# Minibinder variants against a HEPN domain-containing protein

The target was a HEPN domain-containing protein from Candidatus Woesearchaeota.

Target sequence: MKLKELFEKRLLRKIPKDLDKSKKSLEISKKYLNDCKKLIIIPGFNLVILSAYTSMFHAARALLYKDGIQEKSHYAVFVYLKDKYANDIGNELLFEFNNAREQRHDGLYGLESEFNEDDAKHIVNIAESFYKKINEILK

Starting binder: SDEDEEYIAEVLRKLKGDIVDLAKKNGDFDALKRRLKKVYKRVPSGDLKFTAKVLFDTLKKVDKQQQ

Computed backbone of the complex, before any changes:
């Protein structure tokens, strides 16, 4: 689905820009990033995956608040960032962000039995890189 | 309300720490299960409800691993 279609379907909509909510969203992202590093000892790694993705989602929302965009789906956030921030964030990190969204979805439906410790460590590293890149953009 | 959601999100975030403590055998499974059930009744639908379900699933896995 393309960005134009997401606005037409109201999965993205324009709202007033809000730099205070942007800053708060980035702070929330950092909290979830710190959480996921502690969660690695828990069996199944679902909570690591969820917390790492949640960190990335809140970092992405910090950009949306700065731009005056409200999302109605997680996928719409990815499409927005891919369209507006590919040069700033990079296509590899954006690919990994979308992959993390799918891993969260699989976890919801009990498909995460394939996740191992290396998968969890990888997503934590991606979440940290994603946070740092967006923090740099918002400076 | 936004304040109620923020409060519930922070409570759920802190419950992750309690699950970590339980996994290290430094916690009380029954107390944590009761707290999670109580909080769950107040969690609105959407992302927070999903988070709470993952917390329940994780709590079950930690308990099972320790048996």
């Amino acid at each position: 689905m393309k960005l134009k279609e997401l606005f037409e379907k109201r999965l993205l909509r324009k709202i007033p820009k809000d730099l205070d909510k942007s800053k708060k969203s980035l702070e929330i992202s950092k909290k979830y990033l710190n959480d996921c590093k502690k969660l690695i000892i828990i069996p199944g790694f679902n909570l690591v995956i969820l917390s790492a993705y949640t960190s990335m989602f809140h970092a992405a929302r910090a950009l949306l608040y700065k731009d005056g965009i409200q999302e109605k789906s997680h996928y719409a956030v990815f499409v927005y960032l891919k369209d507006k921030y590919a040069n700033d964030i990079g296509n590899e990190l954006l690919f990994e962000f979308n992959n993390a969204r799918e891993q969260r979805h699989d976890g919801l439906y009990g498909l995460e039995s394939e996740f191992n410790e290396d998968d969890a460590k990888h997503i934590v590293n991606i979440a940290e890189s994603f946070y740092k890149k967006i923090n740099e953009i918002l400076k | 309300s936004d304040e109620d959601e923020e409060y519930i999100a922070e409570v759920l975030r802190k419950l992750k720490g309690d699950i970590v403590d339980l996994a290290k055998k430094n916690g009380d499974f029954d107390a944590l299960k009761r707290r999670l059930k109580k909080v769950y009744k107040r969690v609105p639908s959407g992302d927070l409800k999903f988070t709470a379900k993952v917390l329940f699933d994780t709590l079950k896995k930690v308990d099972k691993q320790q048996q």

All structures and effects on binding here are a model's predictions, and none was measured.

## D47E

Looked at D47E, and the predicted call was reduced binding. The binder's Asp47, in helix 3, had hydrogen-bonded to target His74 and formed a salt bridge with Arg104. Glutamate keeps the charge but reaches farther, which may have upset that fit, although the variant could not be placed reliably. The starting design remained the template for further swaps.

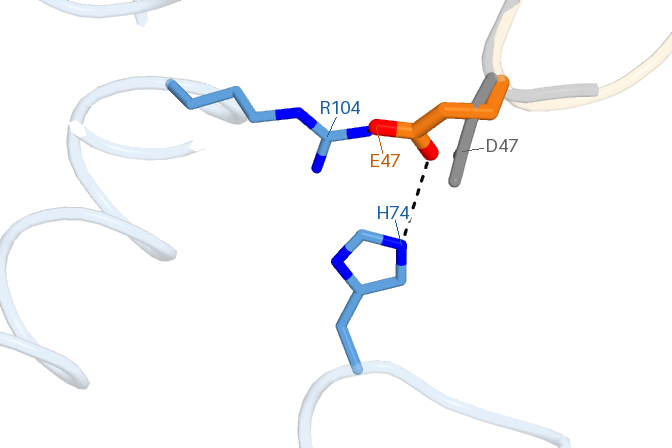
D47E near target His74 and Arg104, with the old side chain gray, the new one orange and target residues blue. Throughout, dashed lines are the polar contacts of just the one model drawn; some don't hold up in repeat predictions, and the text doesn't count them.

## R13D and L55W

R13D with L55W greatly weakened predicted binding. In binder helix 1, Arg13 had rested against target Lys31 and Tyr32 and paired with Asp35, while Leu55 in helix 3 met target Leu47. Charge repulsion or tryptophan's bulk could have been responsible, but the swaps came together and gave no trustworthy pose.

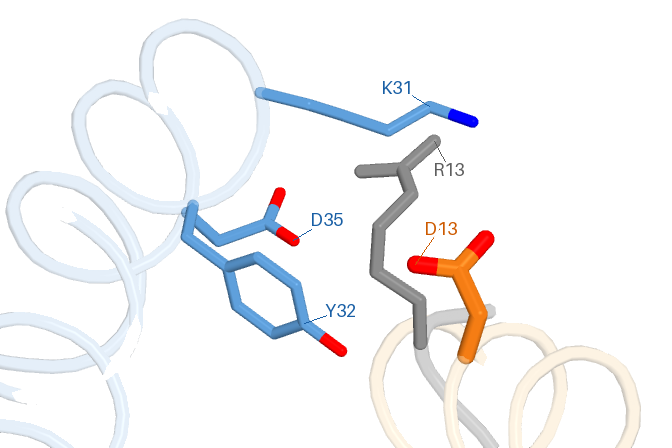
R13D beside target Lys31, Tyr32 and Asp35.

## K16E

The bottom line on K16E was essentially unaffected binding in the model. The binder's Lys16 had touched target Leu39 and Leu47 and hydrogen-bonded to Ser51. Glutamate kept only Leu39 and sat near the like-charged Asp35. Tolerance of this reversal suggested that the positive charge contributed little. The template stayed as it was.

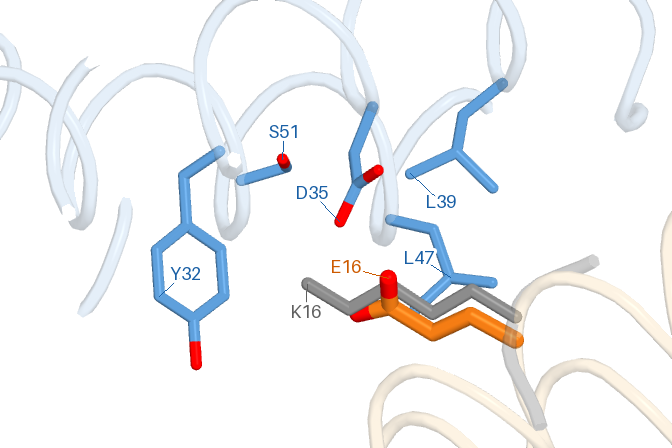
K16E among target Tyr32, Asp35, Leu39, Leu47 and Ser51.

## K61L

The binder with K61L was predicted to underperform the template by a wide margin. Its Lys61, in helix 3, had only grazed target Pro43, Gly44 and Asn46. The variant's placement was uncertain, and those faint contacts did not explain the drop.

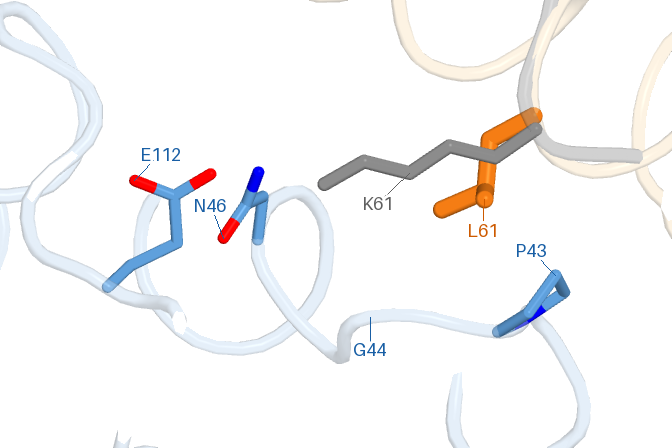
K61L laid onto the earlier design's pose, near target Pro43, Gly44, Asn46 and Glu112.

## F50L

The computed affinity of the F50L variant came out ahead. The binder's Phe50 had lain against target Leu50, Arg104 and Leu108, whereas the smaller leucine met Leu108 and Tyr109. Binder Lys61 gained a salt bridge to target Glu114 and a hydrogen bond to the Ser113 backbone, while other links lapsed, including binder Asp47's hydrogen bond to His74. Removing the ring may have let helix 3 settle differently. This variant became the template.

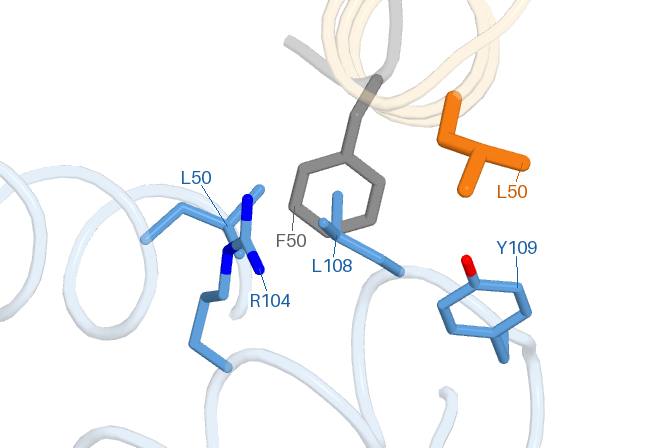
F50L with target Leu50, Arg104, Leu108 and Tyr109.

## K53R

Logged K53R, for which predicted affinity worsened. Neither side chain at binder position 53 held a steady target contact. However, neighboring Val54 lost target Asn46 and Leu108, and binder Lys61 lost its bond to Ser113, so the cost was probably indirect.

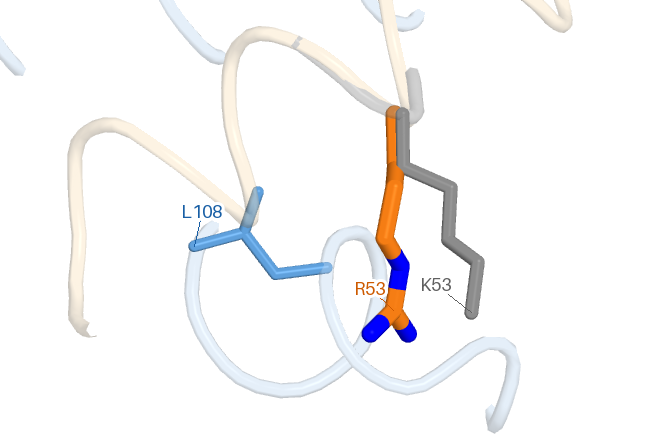
K53R near target Leu108.

## T51D

For T51D, the predicted call was reduced binding. The binder's Thr51 had just brushed target Leu108; aspartate met target Leu50 and formed a salt bridge with Arg104. Some starting polar links returned, but binder Leu50 lost Tyr109, Val54 lost Asn46, and Arg13 fitted less closely against Asp35. The new charge pairing apparently did not make up for the looser fit.

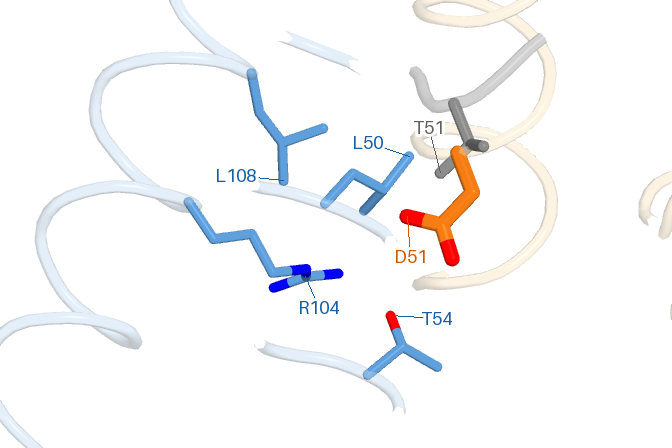
T51D with target Leu50, Thr54, Arg104 and Leu108.

## R13I and K61Y

R13I with K61Y sharply weakened modelled binding and left no dependable pose. The swaps removed the charges that had paired binder Arg13 with target Asp35 and binder Lys61 with target Glu114. Either loss could have mattered.

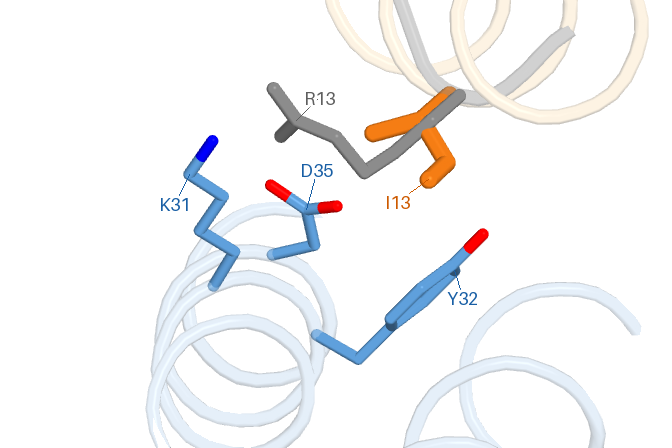
R13I laid onto the earlier design's pose, beside target Lys31, Tyr32 and Asp35.

## R13K

The bottom line on R13K was much poorer predicted binding, with no reliable placement. The binder's Arg13 had lain along target Lys31, Tyr32 and Asp35, despite sharing Lys31's charge. Lysine is also positive, so arginine's reach and flat, hydrogen-bonding guanidinium group probably mattered.

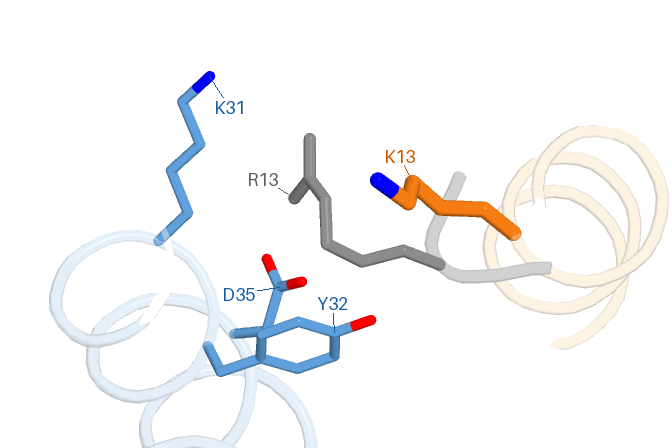
R13K beside target Lys31, Tyr32 and Asp35.

## Q65F

The binder with Q65F fell far short of the template in the prediction. Its Gln65, near the end of helix 3, had leaned on target Pro43. Aromatic rings often suit proline, but this variant could not be positioned with confidence, and the cause remained unclear.

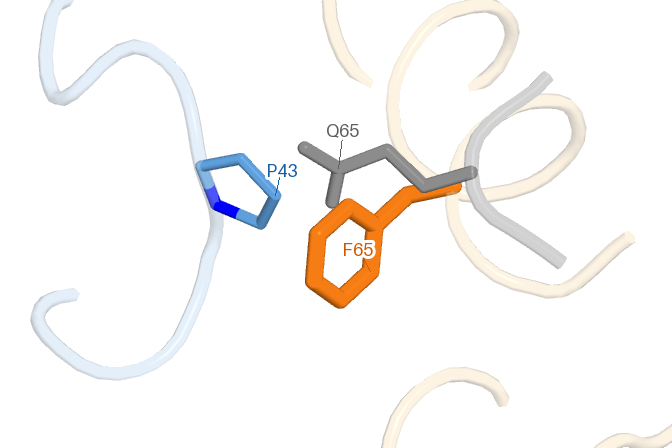
Q65F next to target Pro43.

## V20M

The expected affinity of the V20M variant came out far behind. The binder's Val20 had nestled among target Leu39, Ile41 and Ile42. The longer methionine may have crowded this hydrophobic patch, though no firm pose was available to show it.

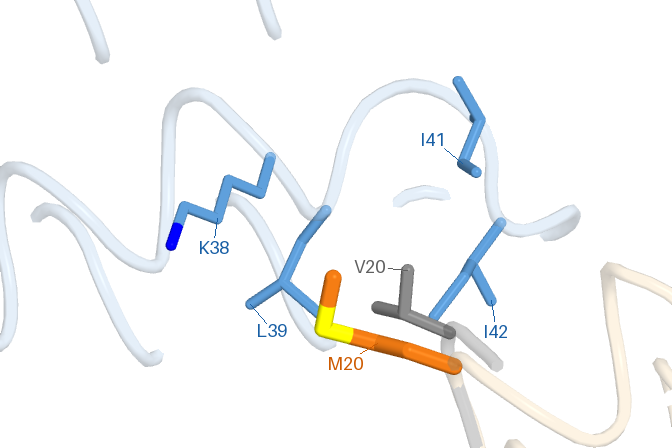
V20M with target Lys38, Leu39, Ile41 and Ile42.

## K16M

Logged K16M, and computed affinity improved. In this template, binder Lys16 had touched target Leu39 and hydrogen-bonded to Ser51. Methionine gave up that bond and reached both Leu39 and Leu47. As with K16E, the bond appeared dispensable, and a flexible nonpolar chain probably suited the leucines better than either charge. The variant became the template.

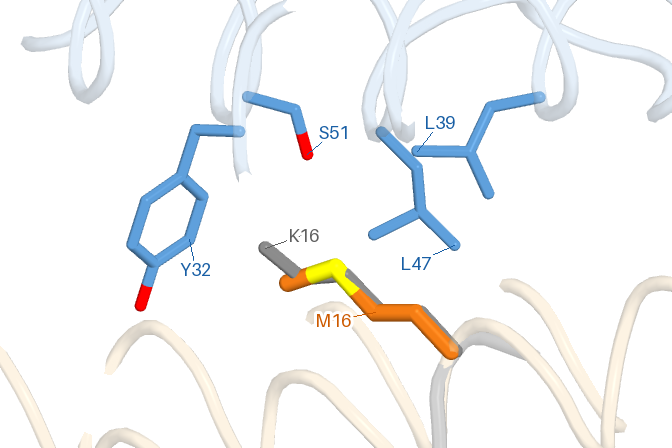
K16M among target Tyr32, Leu39, Leu47 and Ser51.

## D47E and T58S

Looked at D47E with T58S, and the predicted call was enhanced binding. Binder Glu47 kept aspartate's salt bridge to target Arg104, added contact with Leu108 and Tyr109, and hydrogen-bonded to Tyr109. Binder Ser58 touched target Leu47, as threonine had. Elsewhere, binder Ala23, Val54 and Lys61 gained target Ile41, Leu47 and Pro43, respectively.

D47E alone had fared worse in the starting design, so its value may have depended on the intervening swaps or on T58S. Neither swap could be credited alone, and both went into the template.

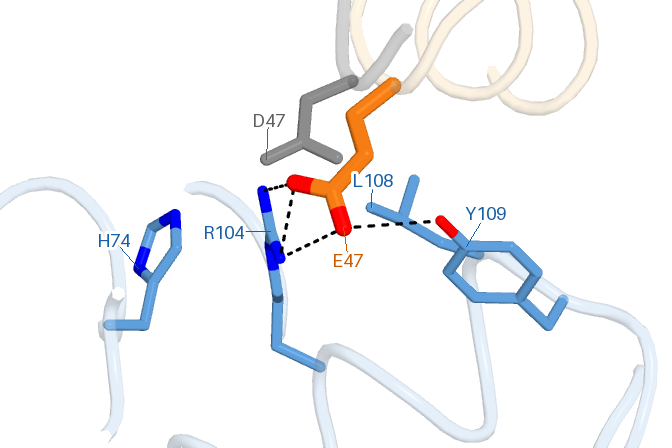
D47E with target His74, Arg104, Leu108 and Tyr109.

## A9H and V62M

A9H with V62M greatly weakened predicted binding. Binder His9 hydrogen-bonded to target Tyr32, which alanine had only skimmed, and binder Met62 added Pro43 to valine's contact with Ile42. Polar links also appeared elsewhere, but binder Met16 lost target Leu47, Glu47 lost Leu108, and Arg13 sat less snugly against Asp35. One or both larger side chains may have displaced the binder.

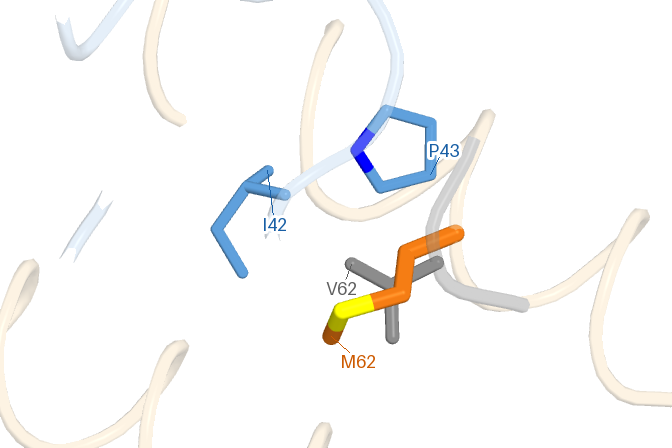
V62M against target Ile42 and Pro43.

## R13K

The bottom line on R13K in the updated template was, again, much poorer modelled binding. Binder Lys13 kept the salt bridge to target Asp35 and touched Lys31 and Tyr32, but lacked arginine's close fit against Asp35. Binder Glu47 also lay less closely against target Tyr109. A salt bridge alone seemed insufficient at position 13.

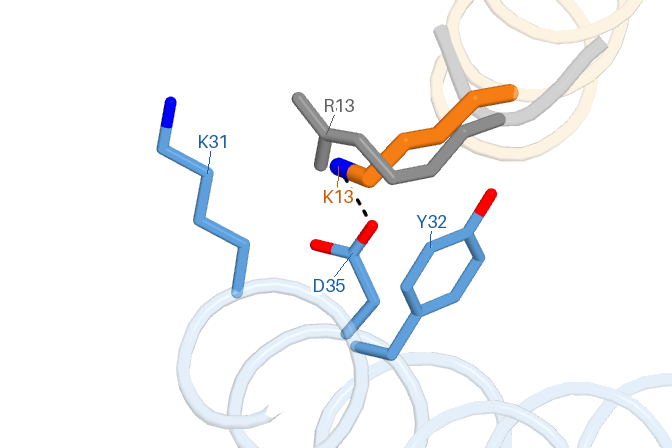
R13K with target Lys31, Tyr32 and Asp35.

## D2E and D21E

The binder with D2E and D21E roughly matched the template in predicted affinity. Neither helix 1 aspartate had held a steady target contact. Binder Glu2 only grazed target Arg61 and Tyr65, and Glu21 stayed unengaged, consistent with little effect. The swaps were not kept.

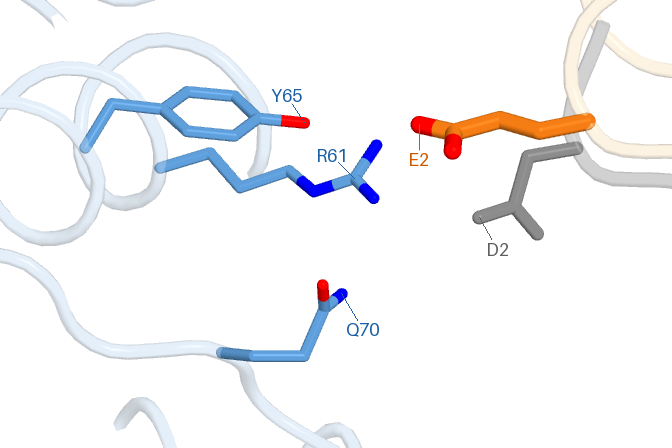
D2E near target Arg61, Tyr65 and Gln70.

## K61L

The computed affinity of the K61L variant came out about even on this template. Binder Leu61 kept target Pro43 but lost lysine's links to Ser113 and Glu114. The swap had been very costly in the starting design; perhaps the rest of the interface now held well enough to tolerate it. Lys61 was retained.

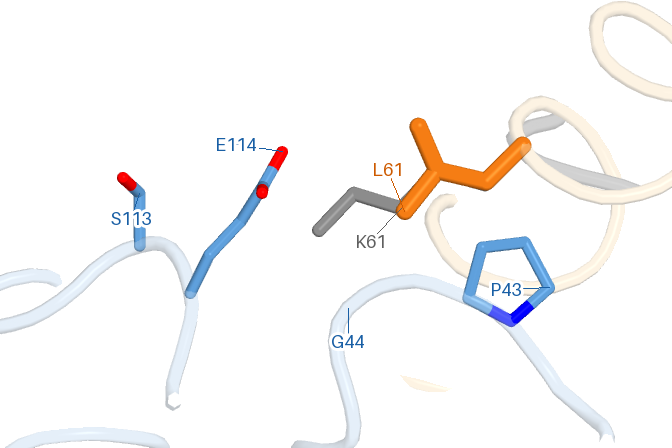
K61L with target Pro43, Gly44, Ser113 and Glu114.

## The final design

The best design carried K16M, D47E, F50L and T58S. It was predicted to bind far better than the start, with a confidently modelled interface.

Final binder: SDEDEEYIAEVLRKLMGDIVDLAKKNGDFDALKRRLKKVYKRVPSGELKLTAKVLFDSLKKVDKQQQ

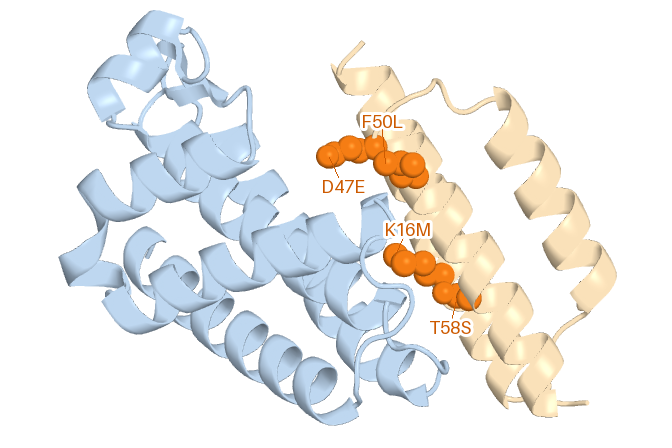
The final complex, with the target pale blue, the binder pale orange and side chains that differ from the start as orange spheres.

## What this target wants from a binder

In binder helix 1, the predictions favored arginine at 13 against target Tyr32 and Asp35, methionine at 16 against Leu39 and Leu47, and a compact valine at 20 beside Leu39. Binder Ile19 and Ala23 extended this nonpolar face over target Ile42 and Ile41.

In helix 3, they favored leucine over phenylalanine at 50, facing target Leu108 and Tyr109. Glutamate at 47, reaching target Arg104 and Tyr109, was favored only in the later template, together with serine at 58. Binder Val54, Leu55 and Ser58 covered target Leu47, while Val62 and Gln65 met Ile42 and Pro43. Binder Lys61 paired with target Glu114 but was replaceable by leucine in the final design.

The predictions argued against replacing binder Arg13, even with lysine, and against methionine at 20, aspartate at 51, arginine at 53 and phenylalanine at 65. Added polar links were not favored where they came with a looser fit along the two helices.